The target is a bacterial YdhG-like domain-containing protein.

Target sequence: MPNRLCLSGSGGVMTKDDNTEFIAVLQSFDLTVQKIALEARSLIFDVLPQTVEVVWSQQKTMGYGTGPKKMSEHFCWIAPYKKHVLLGFNYGSELADPEHLLEGTGKLFRHIRLATPEDLHKPAVRALLKQAATHRVPPPK

Starting minibinder: MKISKKAEKRIKKLAKRIDKIKDIDEAAQIVSDFFYKIAEELNGYKPELINDFLDNILLGLPVSGVLEEFKKR

In silico complex, binder last:
Amino acid sequence: MPNRLCLSGSGGVMTKDDNTEFIAVLQSFDLTVQKIALEARSLIFDVLPQTVEVVWSQQKTMGYGTGPKKMSEHFCWIAPYKKHVLLGFNYGSELADPEHLLEGTGKLFRHIRLATPEDLHKPAVRALLKQAATHRVPPPK
Amino acid sequence: MKISKKAEKRIKKLAKRIDKIKDIDEAAQIVSDFFYKIAEELNGYKPELINDFLDNILLGLPVSGVLEEFKKR
């Protein structure tokens, strides 16, 4: 089940070069899940190098934005699970998704289920991230 | 899949409070903290309901009717 409760509480703000909190969150998950989450993180920073990462260690979730504010500045989330990773989009229903990668039934929130690293290699995933990084969020400072 | 009457009353109180808050980051924080805190009373976790609240906040829509619309599904 997708879990936006991971937005609860105060999270630690990280930059691309400082992945220590991200790695600490992942240590309790299978190595395949760790690899997928790390590759997703790498893709997000590749799409927008100025990305601000917030790690919610208790919820084991990471948010990504043009700034640290979880709703007004974030454009996607990573949530690892036992056998897969979710890549979530707050405004997912408003993104162009011609390959139909997005799942979800709500008014806005959508996600992609990533079960293998190859799921991230689809060009459509990068295309969704590029759209999200400038959609309803302020430009990076 | 029934939400207790006690939980419904608390959720309706939350919704009225959220509808008075203009800052979407503040509103979302309060909603997230609330549902995290009462997860046990919800007989587990209701992520779809929480997402409906957050979606309405992001859209600038009232959240006061979200619970009743959720119950219709």
């Amino acid at each position: 089940m997708p879990n936006r409760l991971c937005l609860s509480g105060s999270g630690g703000v990280m930059t691309k070069d400082d992945n220590t909190e991200f790695i600490a969150v992942l240590q309790s998950f299978d190595l395949t899940v760790q690899k997928i989450a790390l590759e997703a993180r790498s893709l997000i920073f590749d799409v927008l190098p100025q990305t601000v990462e917030v790690v919610w260690s208790q919820q084991k979730t990471m948010g990504y934005g043009t700034g640290p504010k979880k709703m007004s500045e974030h454009f996607c989330w990573i949530a690892p699970y036992k056998k897969h990773v979710l890549l979530g989009f707050n405004y997912g229903s408003e993104l162009a998704d011609p390959e139909h990668l997005l799942e979800g039934t709500g008014k806005l929130f959508r996600h992609i289920r990533l079960a293998t690293p190859e799921d991230l290699h689809k060009p459509a995933v990068r295309a969704l991230l590029k759209q999200a990084a400038t959609h309803r969020v302020p430009p990076p400072k | 899949m029934k939400i207790s009457k006690k939980a419904e009353k608390r959720i309706k109180k939350l919704a009225k409070r959220i509808d008075k808050i203009k800052d979407i980051d503040e509103a979302a924080q309060i909603v997230s903290d609330f549902f995290y805190k009462i997860a046990e009373e919800l007989n587990g976790y209701k992520p779809e309901l929480i997402n409906d609240f957050l979606d309405n906040i992001l859209l600038g829509l009232p959240v006061s009717g979200v619970l009743e619309e959720f119950k219709k599904r």

All structures and outcomes here are computed predictions, not measurements, and real binding may differ.

## Candidate 1

Q29N and P47I replace a helix 2 glutamine that hydrogen-bonds to target Lys70 and a helix 3 proline resting on target Met1. Computed binding goes up, making this the baseline. The pose shifts: Ile47 packs on target Trp77, Asn29 makes only faint contact, and binder Asp33 hydrogen-bonds to target Gln59. Either substitution could be responsible.

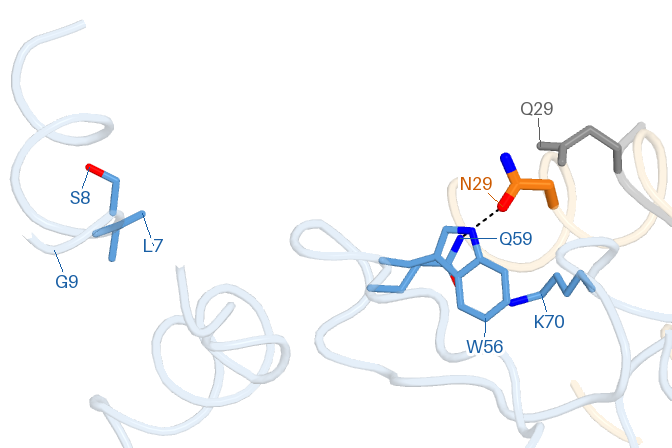
Q29N near target Trp56, Gln59 and Lys70, with the old side chain gray, the new one orange and target residues blue. Dashes in these pictures mark polar contacts in a single prediction; a bond that most other predictions lack is treated as absent in the text.

## Candidate 2

D33V removes the hydrogen bond to target Gln59, and L59F enlarges a helix 3 leucine lying against target Lys107 and Leu108. The modelled interface deteriorates sharply. Phe59 keeps those partners, but Val33 has none, and binder Asn51 and Leu54 lose target Phe109 and Met71, respectively. The bulkier ring may unseat helix 3.

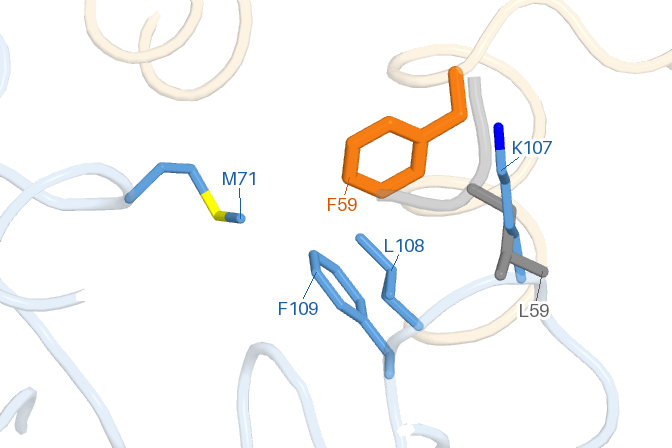
L59F by target Lys107 and Leu108, with the old binder laid onto the new pose.

## Candidate 3

D25S shortens a helix 2 aspartate that hydrogen-bonds to target Ser72 and the Met71 and Ser72 backbone. L61Q changes a loop leucine grazing target Lys107. The predicted effect is negative. Ser25 bonds to the target's Lys70 backbone instead and Gln61 to Lys107, which probably cannot replace the carboxylate's network.

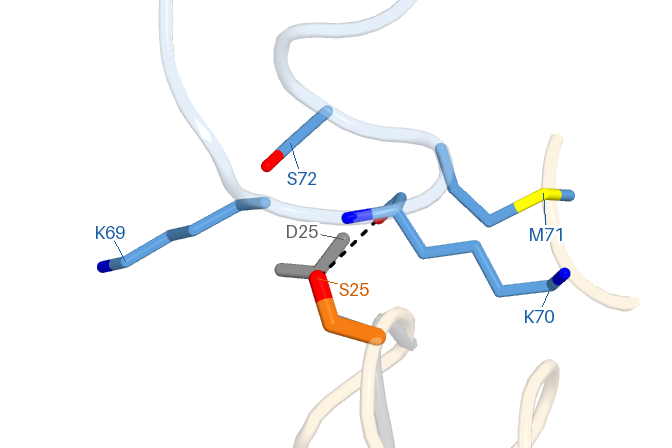
D25S beside target Lys69, Lys70, Met71 and Ser72.

## Candidate 4

I24E, A28L and L58G alter residues that all pack on target Met71, with Leu58 also covering Tyr91, Leu108 and Phe109. D52S changes one that skims target Gly106. Together they are expected to hurt badly, and no reliable pose emerges. Lost hydrophobic cover and crowding at position 28 are both plausible causes.

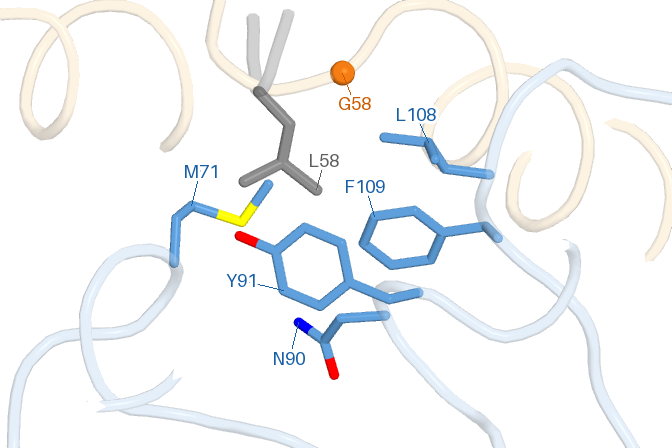
L58G overlaid on the earlier pose, near target Met71, Tyr91, Leu108 and Phe109.

## Candidate 5

A28G trims an alanine against target Lys70 and Met71. L54K replaces a leucine on target Met71 and Phe109, and L61K the one near Lys107. Computed binding holds level, so the baseline stays. Lys54 preserves the packing, and binder Ser32 and Ile57 reach target Lys70 and Met71, respectively. These gains may offset contacts lost at binder Asp33 and Ile47, and the like charges near both new lysines.

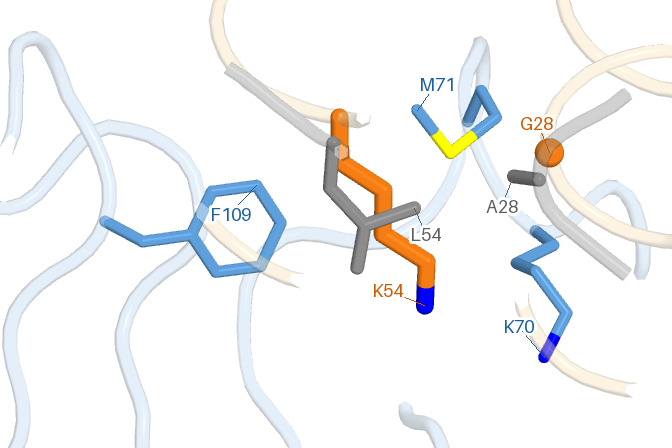
L54K and A28G around target Lys70, Met71 and Phe109.

## Candidate 6

Y36K replaces a tyrosine lying on target Gln59, and L61Y the leucine near target Lys107. D55G removes a helix 3 aspartate hydrogen-bonded to the backbone of target Lys107, Leu108 and Phe109. The predicted effect is strongly negative, with no dependable placement of the binder. Losing the aspartate's anchorage is a likely contributor.

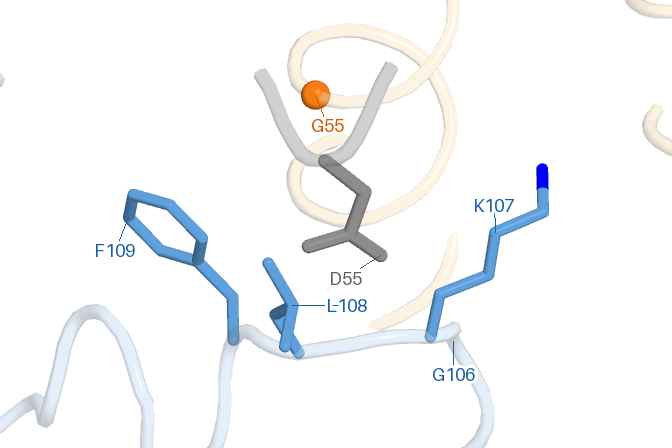
D55G overlaid on the earlier pose, beside target Gly106 to Phe109.

## Candidate 7

D55Q, L58G and L59W change the backbone-binding aspartate and two leucines that pack on target Leu108. Computed binding goes down steeply, and the model cannot settle on a complex. Neutral glutamine may be a poor stand-in for a carboxylate, although the hole at 58 or the bulk at 59 could also be to blame.

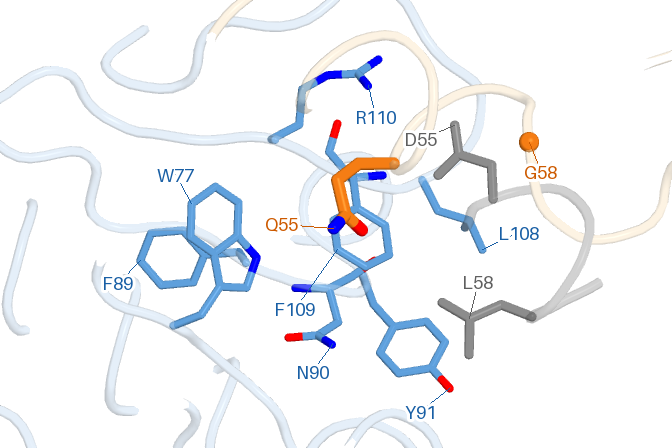
D55Q and L58G overlaid on the earlier pose, near target Tyr91, Leu108 and Phe109.

## Candidate 8

I47T changes the isoleucine on target Trp77, while N56F replaces an asparagine hydrogen-bonded to target Lys107. The pair is expected to hurt. Thr47 only brushes target Tyr81, and Phe56 lies against Lys107 without the bond. A new salt bridge from binder Glu69 to that lysine apparently fails to compensate.

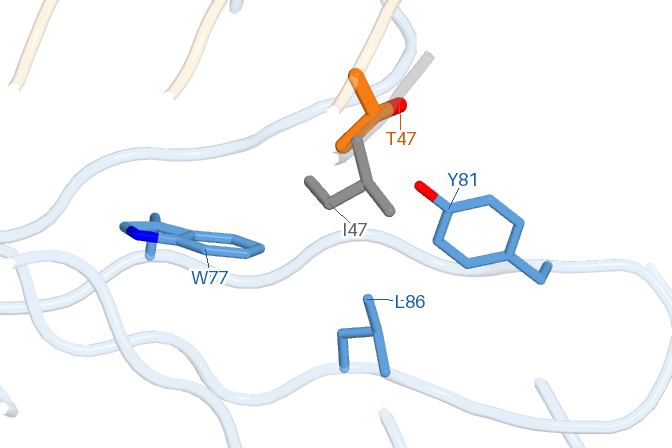
I47T near target Trp77, Tyr81 and Leu86.

## Candidate 9

I47Y enlarges the residue on target Trp77, and L58Q makes the leucine among target Met71, Tyr91, Leu108 and Phe109 polar. The modelled interface deteriorates. Tyr47 adds packing on target Leu86 and a hydrogen bond to His111, while Gln58 bonds to Tyr91 but loses Phe109. These contacts do not clearly explain the decline.

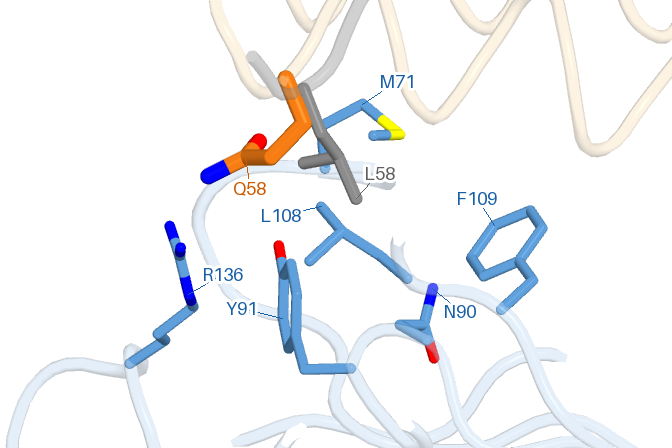
L58Q among target Met71, Tyr91, Leu108 and Phe109.

## Candidate 10

N29E and L61E add acids where the binder lightly touches target Trp56, Gln59 and Lys70, and Lys107, respectively. N51Q lengthens a residue on target Phe109, and L58A shrinks the leucine on Met71 and Tyr91. The predicted effect is neutral. Glu29 hydrogen-bonds to Trp56, Glu61 forms a salt bridge with Lys107, and Gln51 stays on Phe109. The new polar contacts may balance the packing that Ala58 gives up.

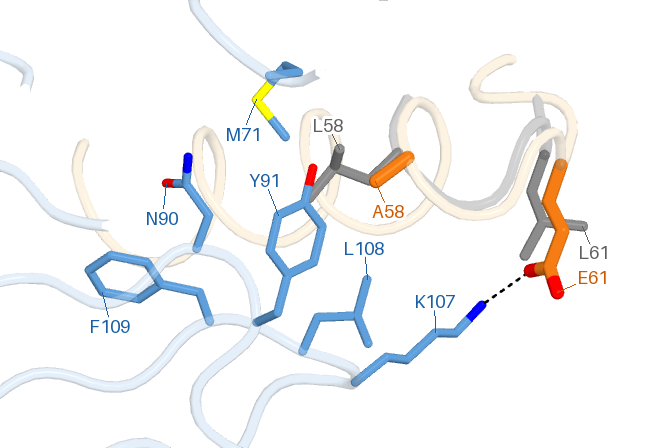
L58A and L61E near target Met71, Tyr91, Lys107 and Leu108.

## Candidate 11

A28G and L54K again change residues on target Met71, joined by N29E at the faint Trp56 contact and D33S at the hydrogen bond to Gln59. The modelled interface improves, and this becomes the baseline. Glu29 bonds to Trp56 and packs on Lys70, Lys54 retains its packing, and binder Ile57 reaches Met71. Ser33 hardly meets Gln59. Glycine may let helix 2 sit closer while the glutamate secures it, but no substitution is tested alone.

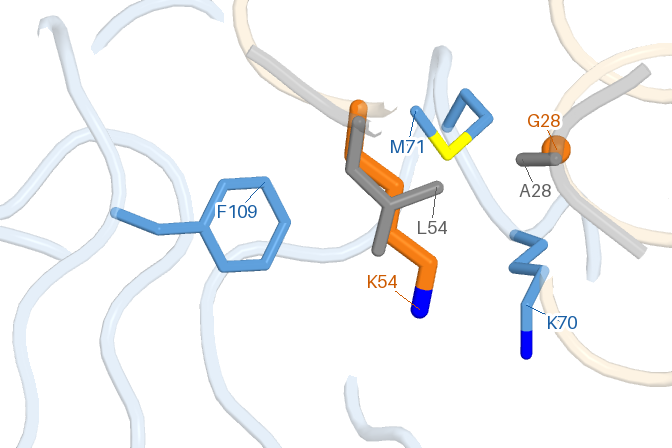
L54K and A28G beside target Lys70, Met71 and Phe109.

## Candidate 12

K6E in helix 1 and I50E in helix 3 change residues with no stable target contact. L61K replaces the leucine now packed on target Lys107. Computed binding goes up, and all three substitutions enter the baseline. Neither glutamate engages the target, and Lys61 sits near a like charge, so the contacts leave the gain unexplained.

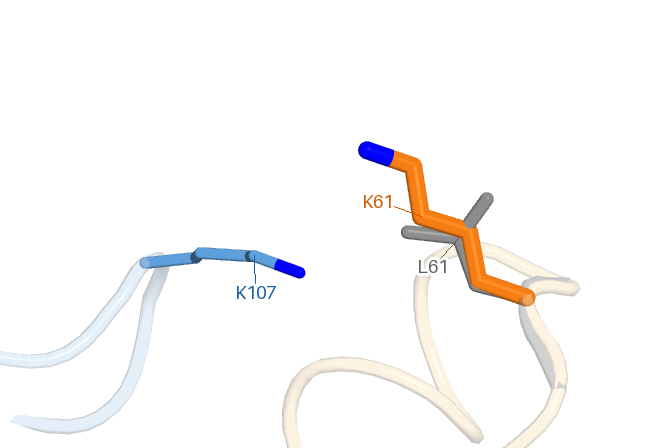
L61K next to target Lys107.

## Candidate 13

K46Q changes a helix 3 residue with no lasting contact, and L58R replaces the leucine on target Met71, Tyr91, Leu108 and Phe109. Computed binding is essentially unchanged, and neither is kept. Arg58 packs on Met71, Asn90 and Tyr91 and hydrogen-bonds to Tyr91 and the backbone of target Lys70 and Met71. Those bonds may make up for leaving Leu108 and Phe109.

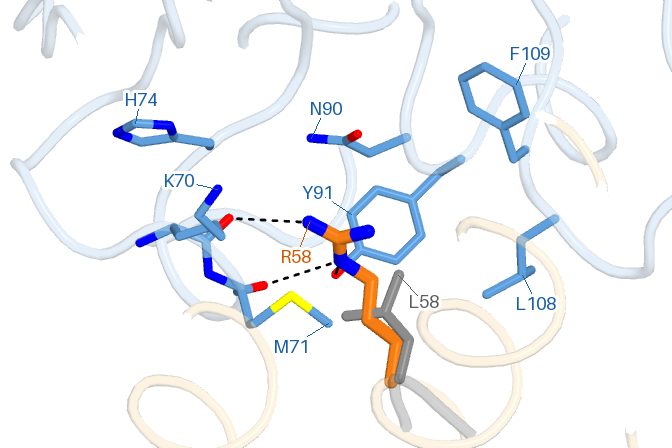
L58R among target Lys70, Met71, Asn90 and Tyr91.

## Candidate 14

E29I removes the glutamate bonded to target Trp56. N51Q and L58I alter residues that both touch target Phe109. The predicted effect is heavily negative. Ile29 merely grazes target Lys70, and Gln51 keeps Phe109 while Ile58 loses it. Since candidate 10 tolerates Gln51 and even Ala58 alongside Glu29, the missing glutamate is the leading suspect.

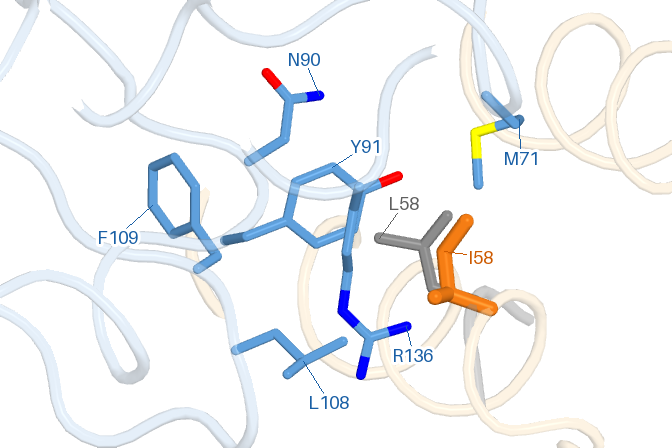
L58I near target Met71, Tyr91, Leu108 and Phe109.

## Candidate 15

G28D adds a side chain beside target Lys70 and Met71, and E29Q neutralizes the partner of target Trp56. S33K changes a residue skimming target Gln59, and K46E one without steady contact. Computed binding goes down markedly. Asp28 forms a salt bridge with Lys70, but Gln29 loses the Trp56 bond and Lys33 makes little contact. Binder Ser32 and Tyr36 also lose their hydrogen bonds, suggesting that helix 2 is displaced.

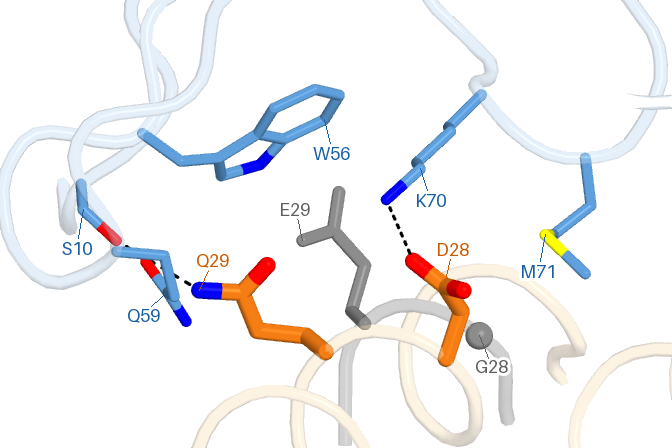
E29Q and G28D near target Trp56, Gln59, Lys70 and Met71.

## Candidate 16

G28R replaces the glycine next to target Lys70 and Met71, and K61I the lysine near target Lys107. This is expected to hurt severely, and no trustworthy pose results. Leucine at 61 is tolerated earlier, so the likelier cause is a long, positive arginine crowding Lys70.

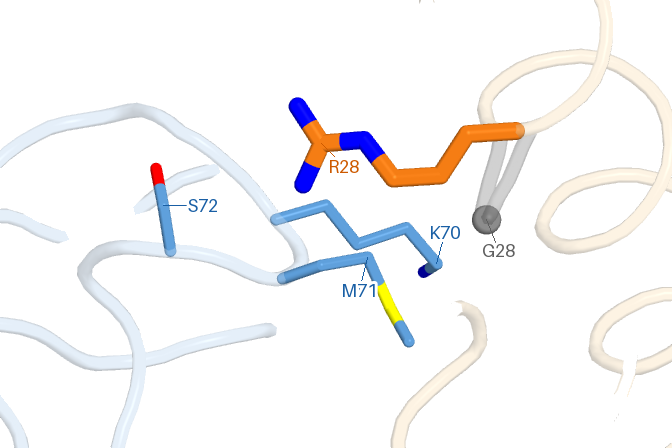
G28R overlaid on the earlier pose, by target Lys70, Met71 and Ser72.

## What the predictions favor

Candidate 12 is the best overall, with a confidently modelled interface and predicted binding far above the start. It carries K6E, A28G, Q29E, D33S, P47I, I50E, L54K and L61K.

Final minibinder: MKISKEAEKRIKKLAKRIDKIKDIDEAGEIVSSFFYKIAEELNGYKIELENDFKDNILLGKPVSGVLEEFKKR

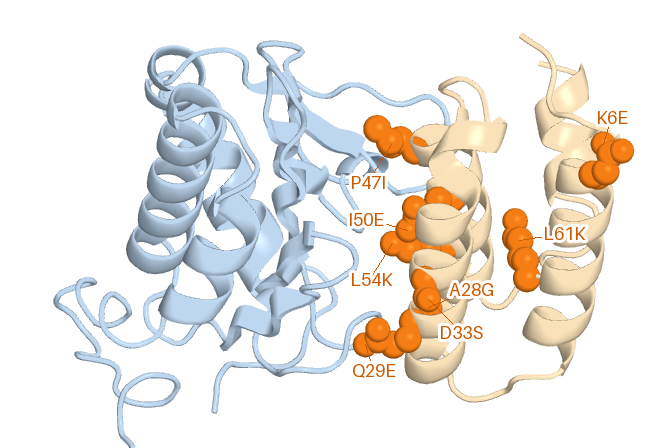
The final complex, with the target pale blue, the binder pale orange and side chains that differ from the start as orange spheres.

The predictions favor carboxylates at binder positions 25 and 55 to hold the backbone of two target loops, Met71 to Ser72 and Lys107 to Phe109. They also favor Glu29 against target Trp56 and Lys70, supported by hydrogen bonds from binder Ser32 to Lys70, Tyr36 to the Gln58 backbone and Asn56 to Lys107.

Nonpolar packing centers on target Met71, Leu108 and Phe109, covered between them by binder Ile24, Ile57, Leu58, Leu59 and the aliphatic stem of Lys54. Position 58 has some latitude, accepting arginine or, in combination, alanine. Position 61 accepts either charge.

The predictions argue against anything larger than alanine at 28, glycine at 58, aromatics at 59, and removing the acids at 25, 29 or 55. Every candidate combines substitutions, so each of these preferences remains an inference.